Mutating a nanobody against an actinomycete polyketide cyclase

The target is a polyketide cyclase from Actinomycetes, or possibly one domain of it.

Target sequence: MRRSEVSTSALGPVPVAEAWERYADPSRWADWAPHLRRVELDGVPAGGSSRLHAGMSGRVHGRLGLAVDFVVDAVDEPARTWSWTVRLVRPVPGPFRLDLHHTLVEVPDDTGTSTVAGLVLRGPAPVVLAYRPVARWALRRLVS

Starting nanobody, numbered sequentially along the chain: EVQLVESGGGLVQAGGSLRLSCVASGIGANGDFSAWYRQPPGNERDWVATIVYDTIVYADSVKGRFTVSRDNAKNTLYLQMNSLEPEDTATYYCWDITRKIWGQGTLVTVSS

All structures and binding effects here are computed predictions, not experimental findings.

1. Y53W/D54L changes neighbouring CDR2 residues of the starting design, our first baseline. Y53 rests against the target's S7, S9, G118 and V120, while D54 touches target T8, hydrogen bonds to S9 and forms a salt bridge with R136. This mutant is one to drop, with far worse predicted binding. It cannot be placed reliably on the target. Leucine has no polar side-chain atoms and tryptophan may be too bulky, but either mutation could be responsible.

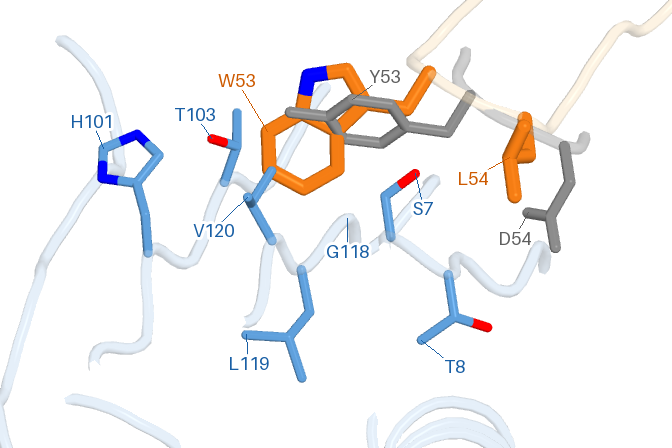
Y53W/D54L near target S7, T8, G118 and V120, with old side chains in gray, new ones in orange and target residues in blue. Each close-up shows one of several predicted models, with close polar atoms joined by dashes; the text goes by what most predictions agree on, which may be fewer bonds.

2. T55V alters a CDR2 threonine that hydrogen bonds to target S9 through both backbone and side chain, and leans on target V116. If it were made, binding would probably be severely compromised. V55 still touches S9 and V116, but its hydrogen bonds are gone, and binder D54 loses contact with target T8. Valine has nearly threonine's shape, with a methyl replacing the hydroxyl, so shape alone appears insufficient here.

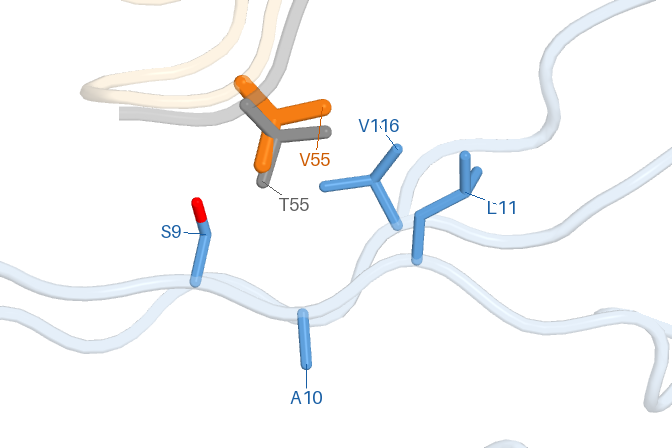
T55V beside target S9, A10, L11 and V116.

3. T55N/A59R replaces the same threonine along with CDR2's A59, which only grazes target D110. The pair deserves a look because it is predicted to impair binding greatly. N55 keeps V116 and a side-chain hydrogen bond to S9, but loses its backbone bond, and R59 makes no better contact with D110. Binder Y53 gains a hydrogen bond to target T103, while V52 and D54 lose bonds to S9. Disturbed pairing with that target strand is a plausible cause, though the mutations cannot be separated.

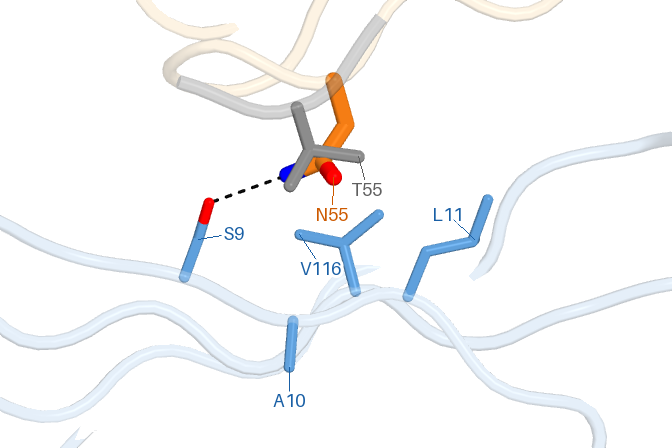
T55N beside target S9, A10, L11 and V116.

4. F33H changes a CDR1 phenylalanine lying against the target's T103 and V105. This mutant is a keeper, predicted to bind better, and becomes the baseline. H33 stays against T103 and now hydrogen bonds to it, although the V105 contact lapses. Framework W47 also picks up target V107. Histidine probably suits the site because it keeps a flat ring while offering a partner for the threonine hydroxyl.

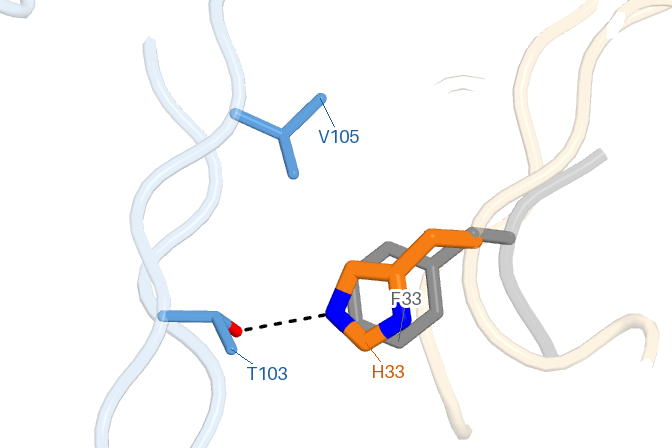
F33H with target T103 and V105.

5. Y53N/D54Y returns to CDR2, where the baseline's Y53 covers target S7, G118 and V120, and D54 hydrogen bonds to the backbone and side chain of target S9. Were these mutations made, binding would be expected to suffer badly. No dependable binding arrangement emerges, so there are no new contacts to read. Removing the ring at 53 and putting a bulky one at 54 could each spoil the fit.

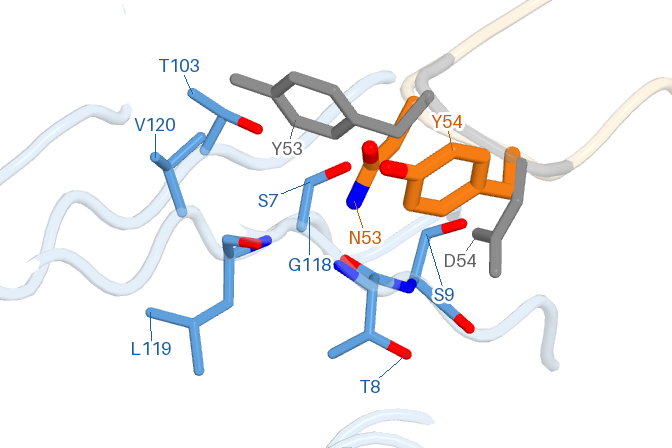
Y53N/D54Y laid onto the baseline's pose, near target S7, T8, S9, G118 and V120.

6. I97Y/T98L alters CDR3, where I97 touches target V105 and T98 has no consistent partner. It merits attention because it improves predicted binding, and both mutations join the baseline. Y97 keeps V105, and L98 brushes target T81 and T103. Binder H33 now reaches V105, while V52 loses it. The larger side chains may cover this part of the target's sheet better, but the contacts change little and neither mutation can take the credit alone.

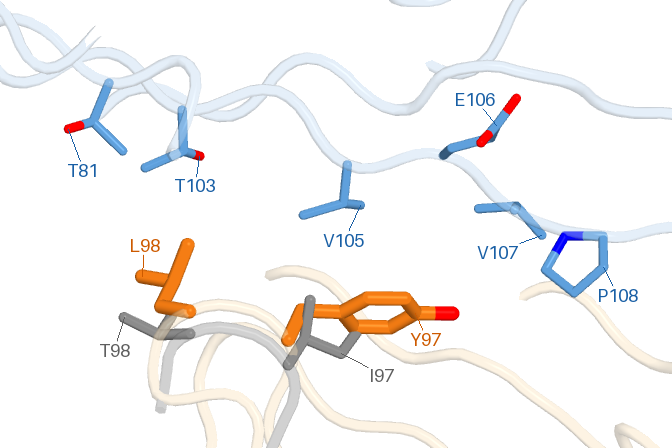
I97Y/T98L near target T81, T103, V105, V107 and P108.

7. D54N removes the charge from the CDR2 aspartate, which bonds to target S9 through both its backbone and its side chain. This mutant is dropped, as its predicted binding is worse. N54 retains the side-chain hydrogen bonds but loses the one from its own backbone. Charge may also matter with target R136 nearby, although the salt bridge seen in the starting design is not evident in this baseline.

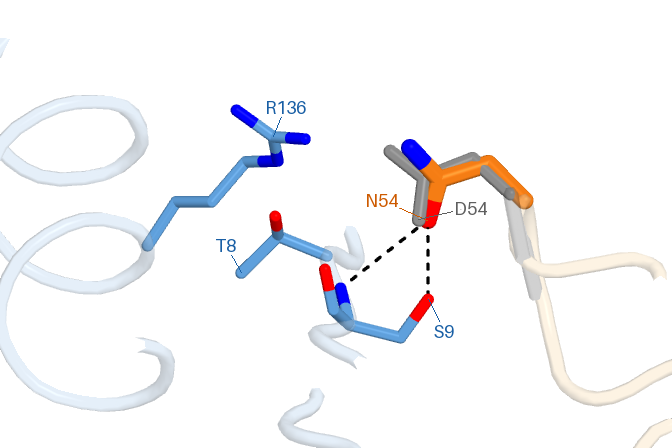
D54N with target T8, S9 and R136.

8. L98I swaps the CDR3 leucine, in light contact with target T81 and T103, for its isomer. If it were made, binding would probably be about the same, so the baseline keeps leucine. I98 sits more firmly against T103 and no longer brushes T81. The position seems to accept either branching pattern, and a closer contact need not bring a predicted gain.

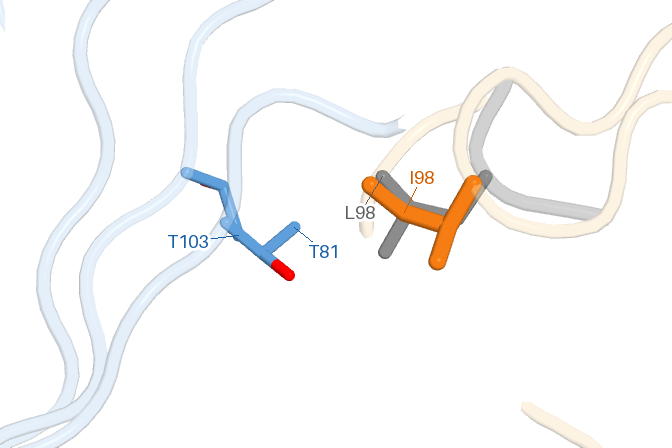
L98I with target T81 and T103.

9. Y53I/D54P replaces the CDR2 tyrosine spanning target S7, S9, G118 and V120, together with the aspartate bonded to S9. The mutant is instructive because it sharply weakens predicted binding. I53 makes a backbone hydrogen bond to S9 but loses the tyrosine's broad contact. P54 touches target T8 and S9 without hydrogen bonding, and binder V52 regains target V105. Proline lacks a backbone NH and restricts the loop's shape, so it may share the blame with the missing ring.

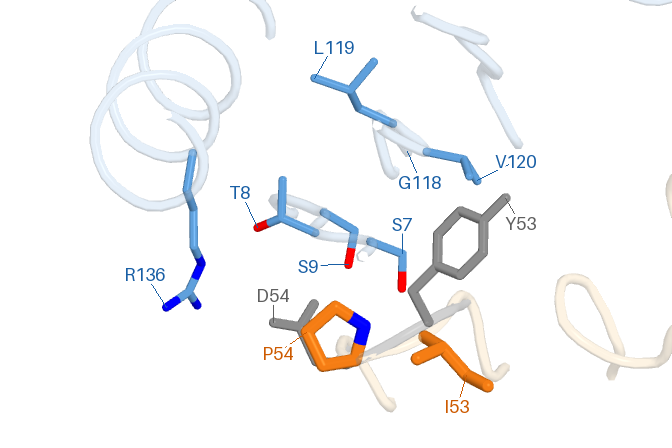
Y53I/D54P near target S7, T8, S9, G118 and V120.

10. V52N changes a CDR2 valine whose backbone hydrogen bonds to target S9 and whose side chain meets target V116. This is a mutant to discard, predicted to bind far worse. Its position on the target becomes uncertain. A likely explanation is that asparagine brings a polar amide against a nonpolar patch, giving up water without finding a replacement partner.

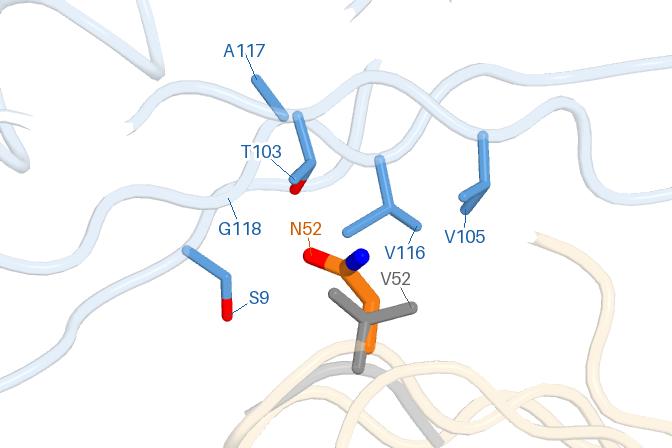
V52N laid onto the baseline's pose, near target S9, T103, V105 and V116.

11. Y53T changes only the CDR2 tyrosine that lies across target S7, S9, G118 and V120. If it were made, binding would probably be much weaker. T53 touches S7 and hydrogen bonds to S9, but reaches neither G118 nor V120. Binder H33 also loses target V105, and D54 loses its backbone bond to S9. Glycine leaves room on a strand's surface for a flat ring, and threonine is probably too small to fill it.

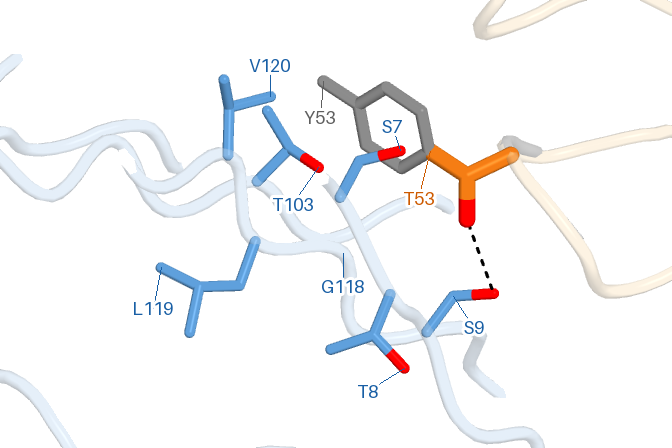
Y53T near target S7, S9, G118 and V120.

12. Y53D puts a negative charge in place of that same ring over target G118 and V120. It is worth examining because predicted binding falls steeply. The nanobody shifts, and D53 forms salt bridges with target R136 and R140. Binder N30 bonds to target S7 and V52 meets S9 and A10, but H33 loses both T103 and V105. The new charge pairs apparently cannot repay the loss of the original fit.

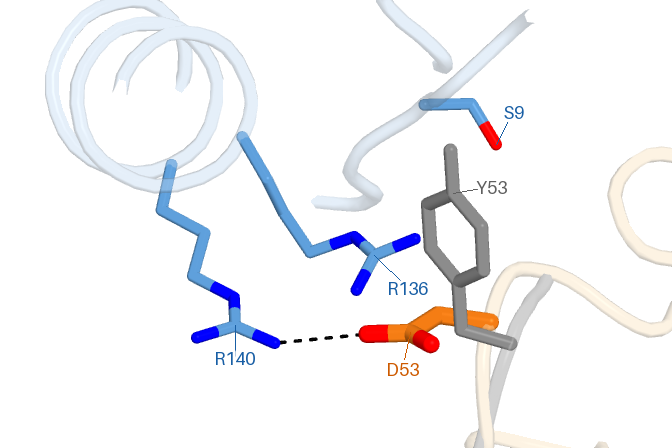
Y53D with target S9, R136 and R140, the old binder laid onto the new pose.

13. V57M lengthens a CDR2 side chain that touches the target's L11 and V107. The mutant is one to keep, with better predicted binding, and is the new baseline. M57 has the same partners, while binder D54 gains contact and a hydrogen bond with target T8. Binder Y97 reaches V107 as W47 lets go of it. Flexible methionine may fill this hydrophobic patch better and let its neighbours settle, though its own contacts do not explain the gain.

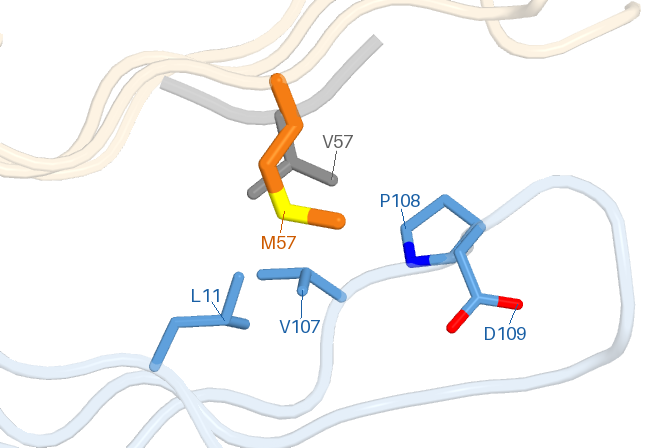
V57M near target L11, V107, P108 and D109.

14. T55S/Y97W alters CDR2's T55, which bonds to target S9 and touches V116, and CDR3's Y97, which now lies along target V105, V107 and P108. If both were made, binding would probably be heavily compromised. S55 preserves the hydrogen bonds but loses V116. W97 keeps the tyrosine's partners, while binder L98 loses the contact it has by now made with V105. Threonine's methyl may matter as well as its hydroxyl, or tryptophan may crowd its neighbour.

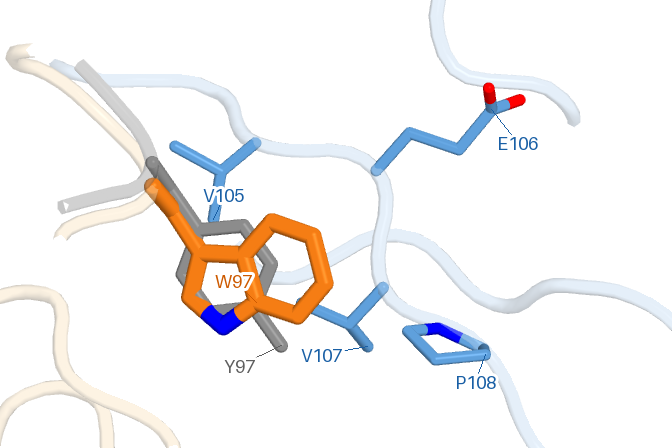
Y97W with target V105, E106, V107 and P108.

15. A59N enlarges the CDR2 alanine that sits at the fringe of the interface by target D110. It is notable for leaving predicted binding essentially unchanged, and the baseline keeps alanine. N59 likewise only skims D110. The side chain is probably too peripheral for a polar amide to add or cost much.

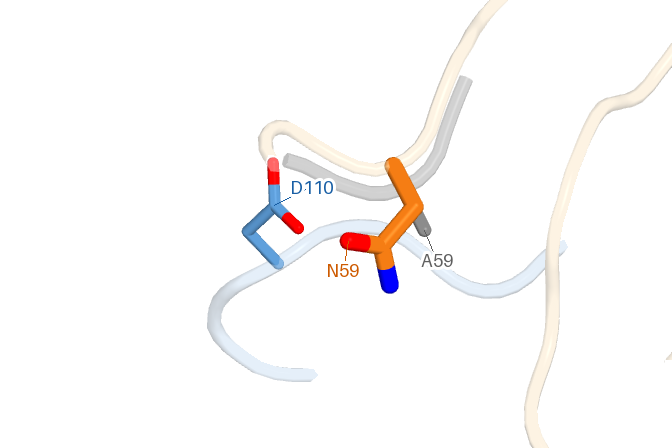
A59N beside target D110.

16. H33K replaces the CDR1 histidine that hydrogen bonds to target T103 and touches both T103 and V105. This mutant is dropped, with much poorer predicted binding. K33 touches both residues but makes no hydrogen bond. Binder Y53 loses target S9, and L98 loses T103 and V105. Phenylalanine also lacked that bond, so lysine's charge and flexibility may be further liabilities where a ring could support neighbouring side chains.

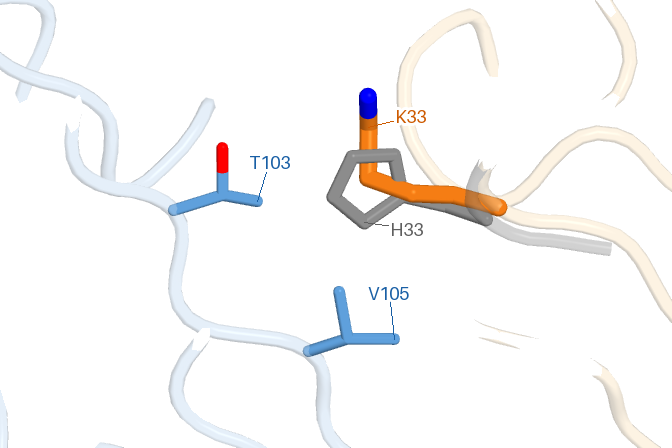
H33K with target T103 and V105.

The best design overall carries F33H/V57M/I97Y/T98L. It is predicted to bind far better than the starting nanobody, and its interface is modelled with confidence.

Final sequence: EVQLVESGGGLVQAGGSLRLSCVASGIGANGDHSAWYRQPPGNERDWVATIVYDTIMYADSVKGRFTVSRDNAKNTLYLQMNSLEPEDTATYYCWDYLRKIWGQGTLVTVSS

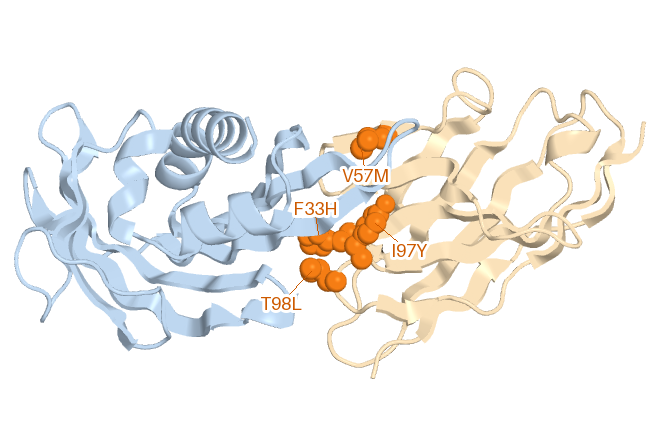
The whole final complex, with the target in pale blue, the binder in pale orange and side chains that differ from the start as orange spheres.

Against this target, the predictions favor a CDR2 that hydrogen bonds closely to the strand around S9. In the binder, that means nonpolar valine at 52 against target V116, and tyrosine at 53 over target G118 and V120. Aspartate suits 54, where it bonds to target T8 and S9 and pairs with R136. Threonine suits 55, offering a hydroxyl to S9 and a methyl to V116.

Around this core, the predictions favor histidine at binder position 33, a ring able to hydrogen bond to target T103, and methionine at 57 against target L11 and V107. Tyrosine at 97 with leucine or isoleucine at 98 suits the target surface from T103 to P108. Framework W47 and D60 continue the interface along target P108 to D110, while binder position 59 accepts alanine or asparagine.

The predictions argue against asparagine at 52, small or acidic replacements for the ring at 53, neutralizing 54, removing the hydroxyl at 55 and placing lysine at 33. Above all, they disfavor disturbing binder positions 52 to 55, where every mutant tried has poorer predicted binding, even those that gain new hydrogen bonds or salt bridges.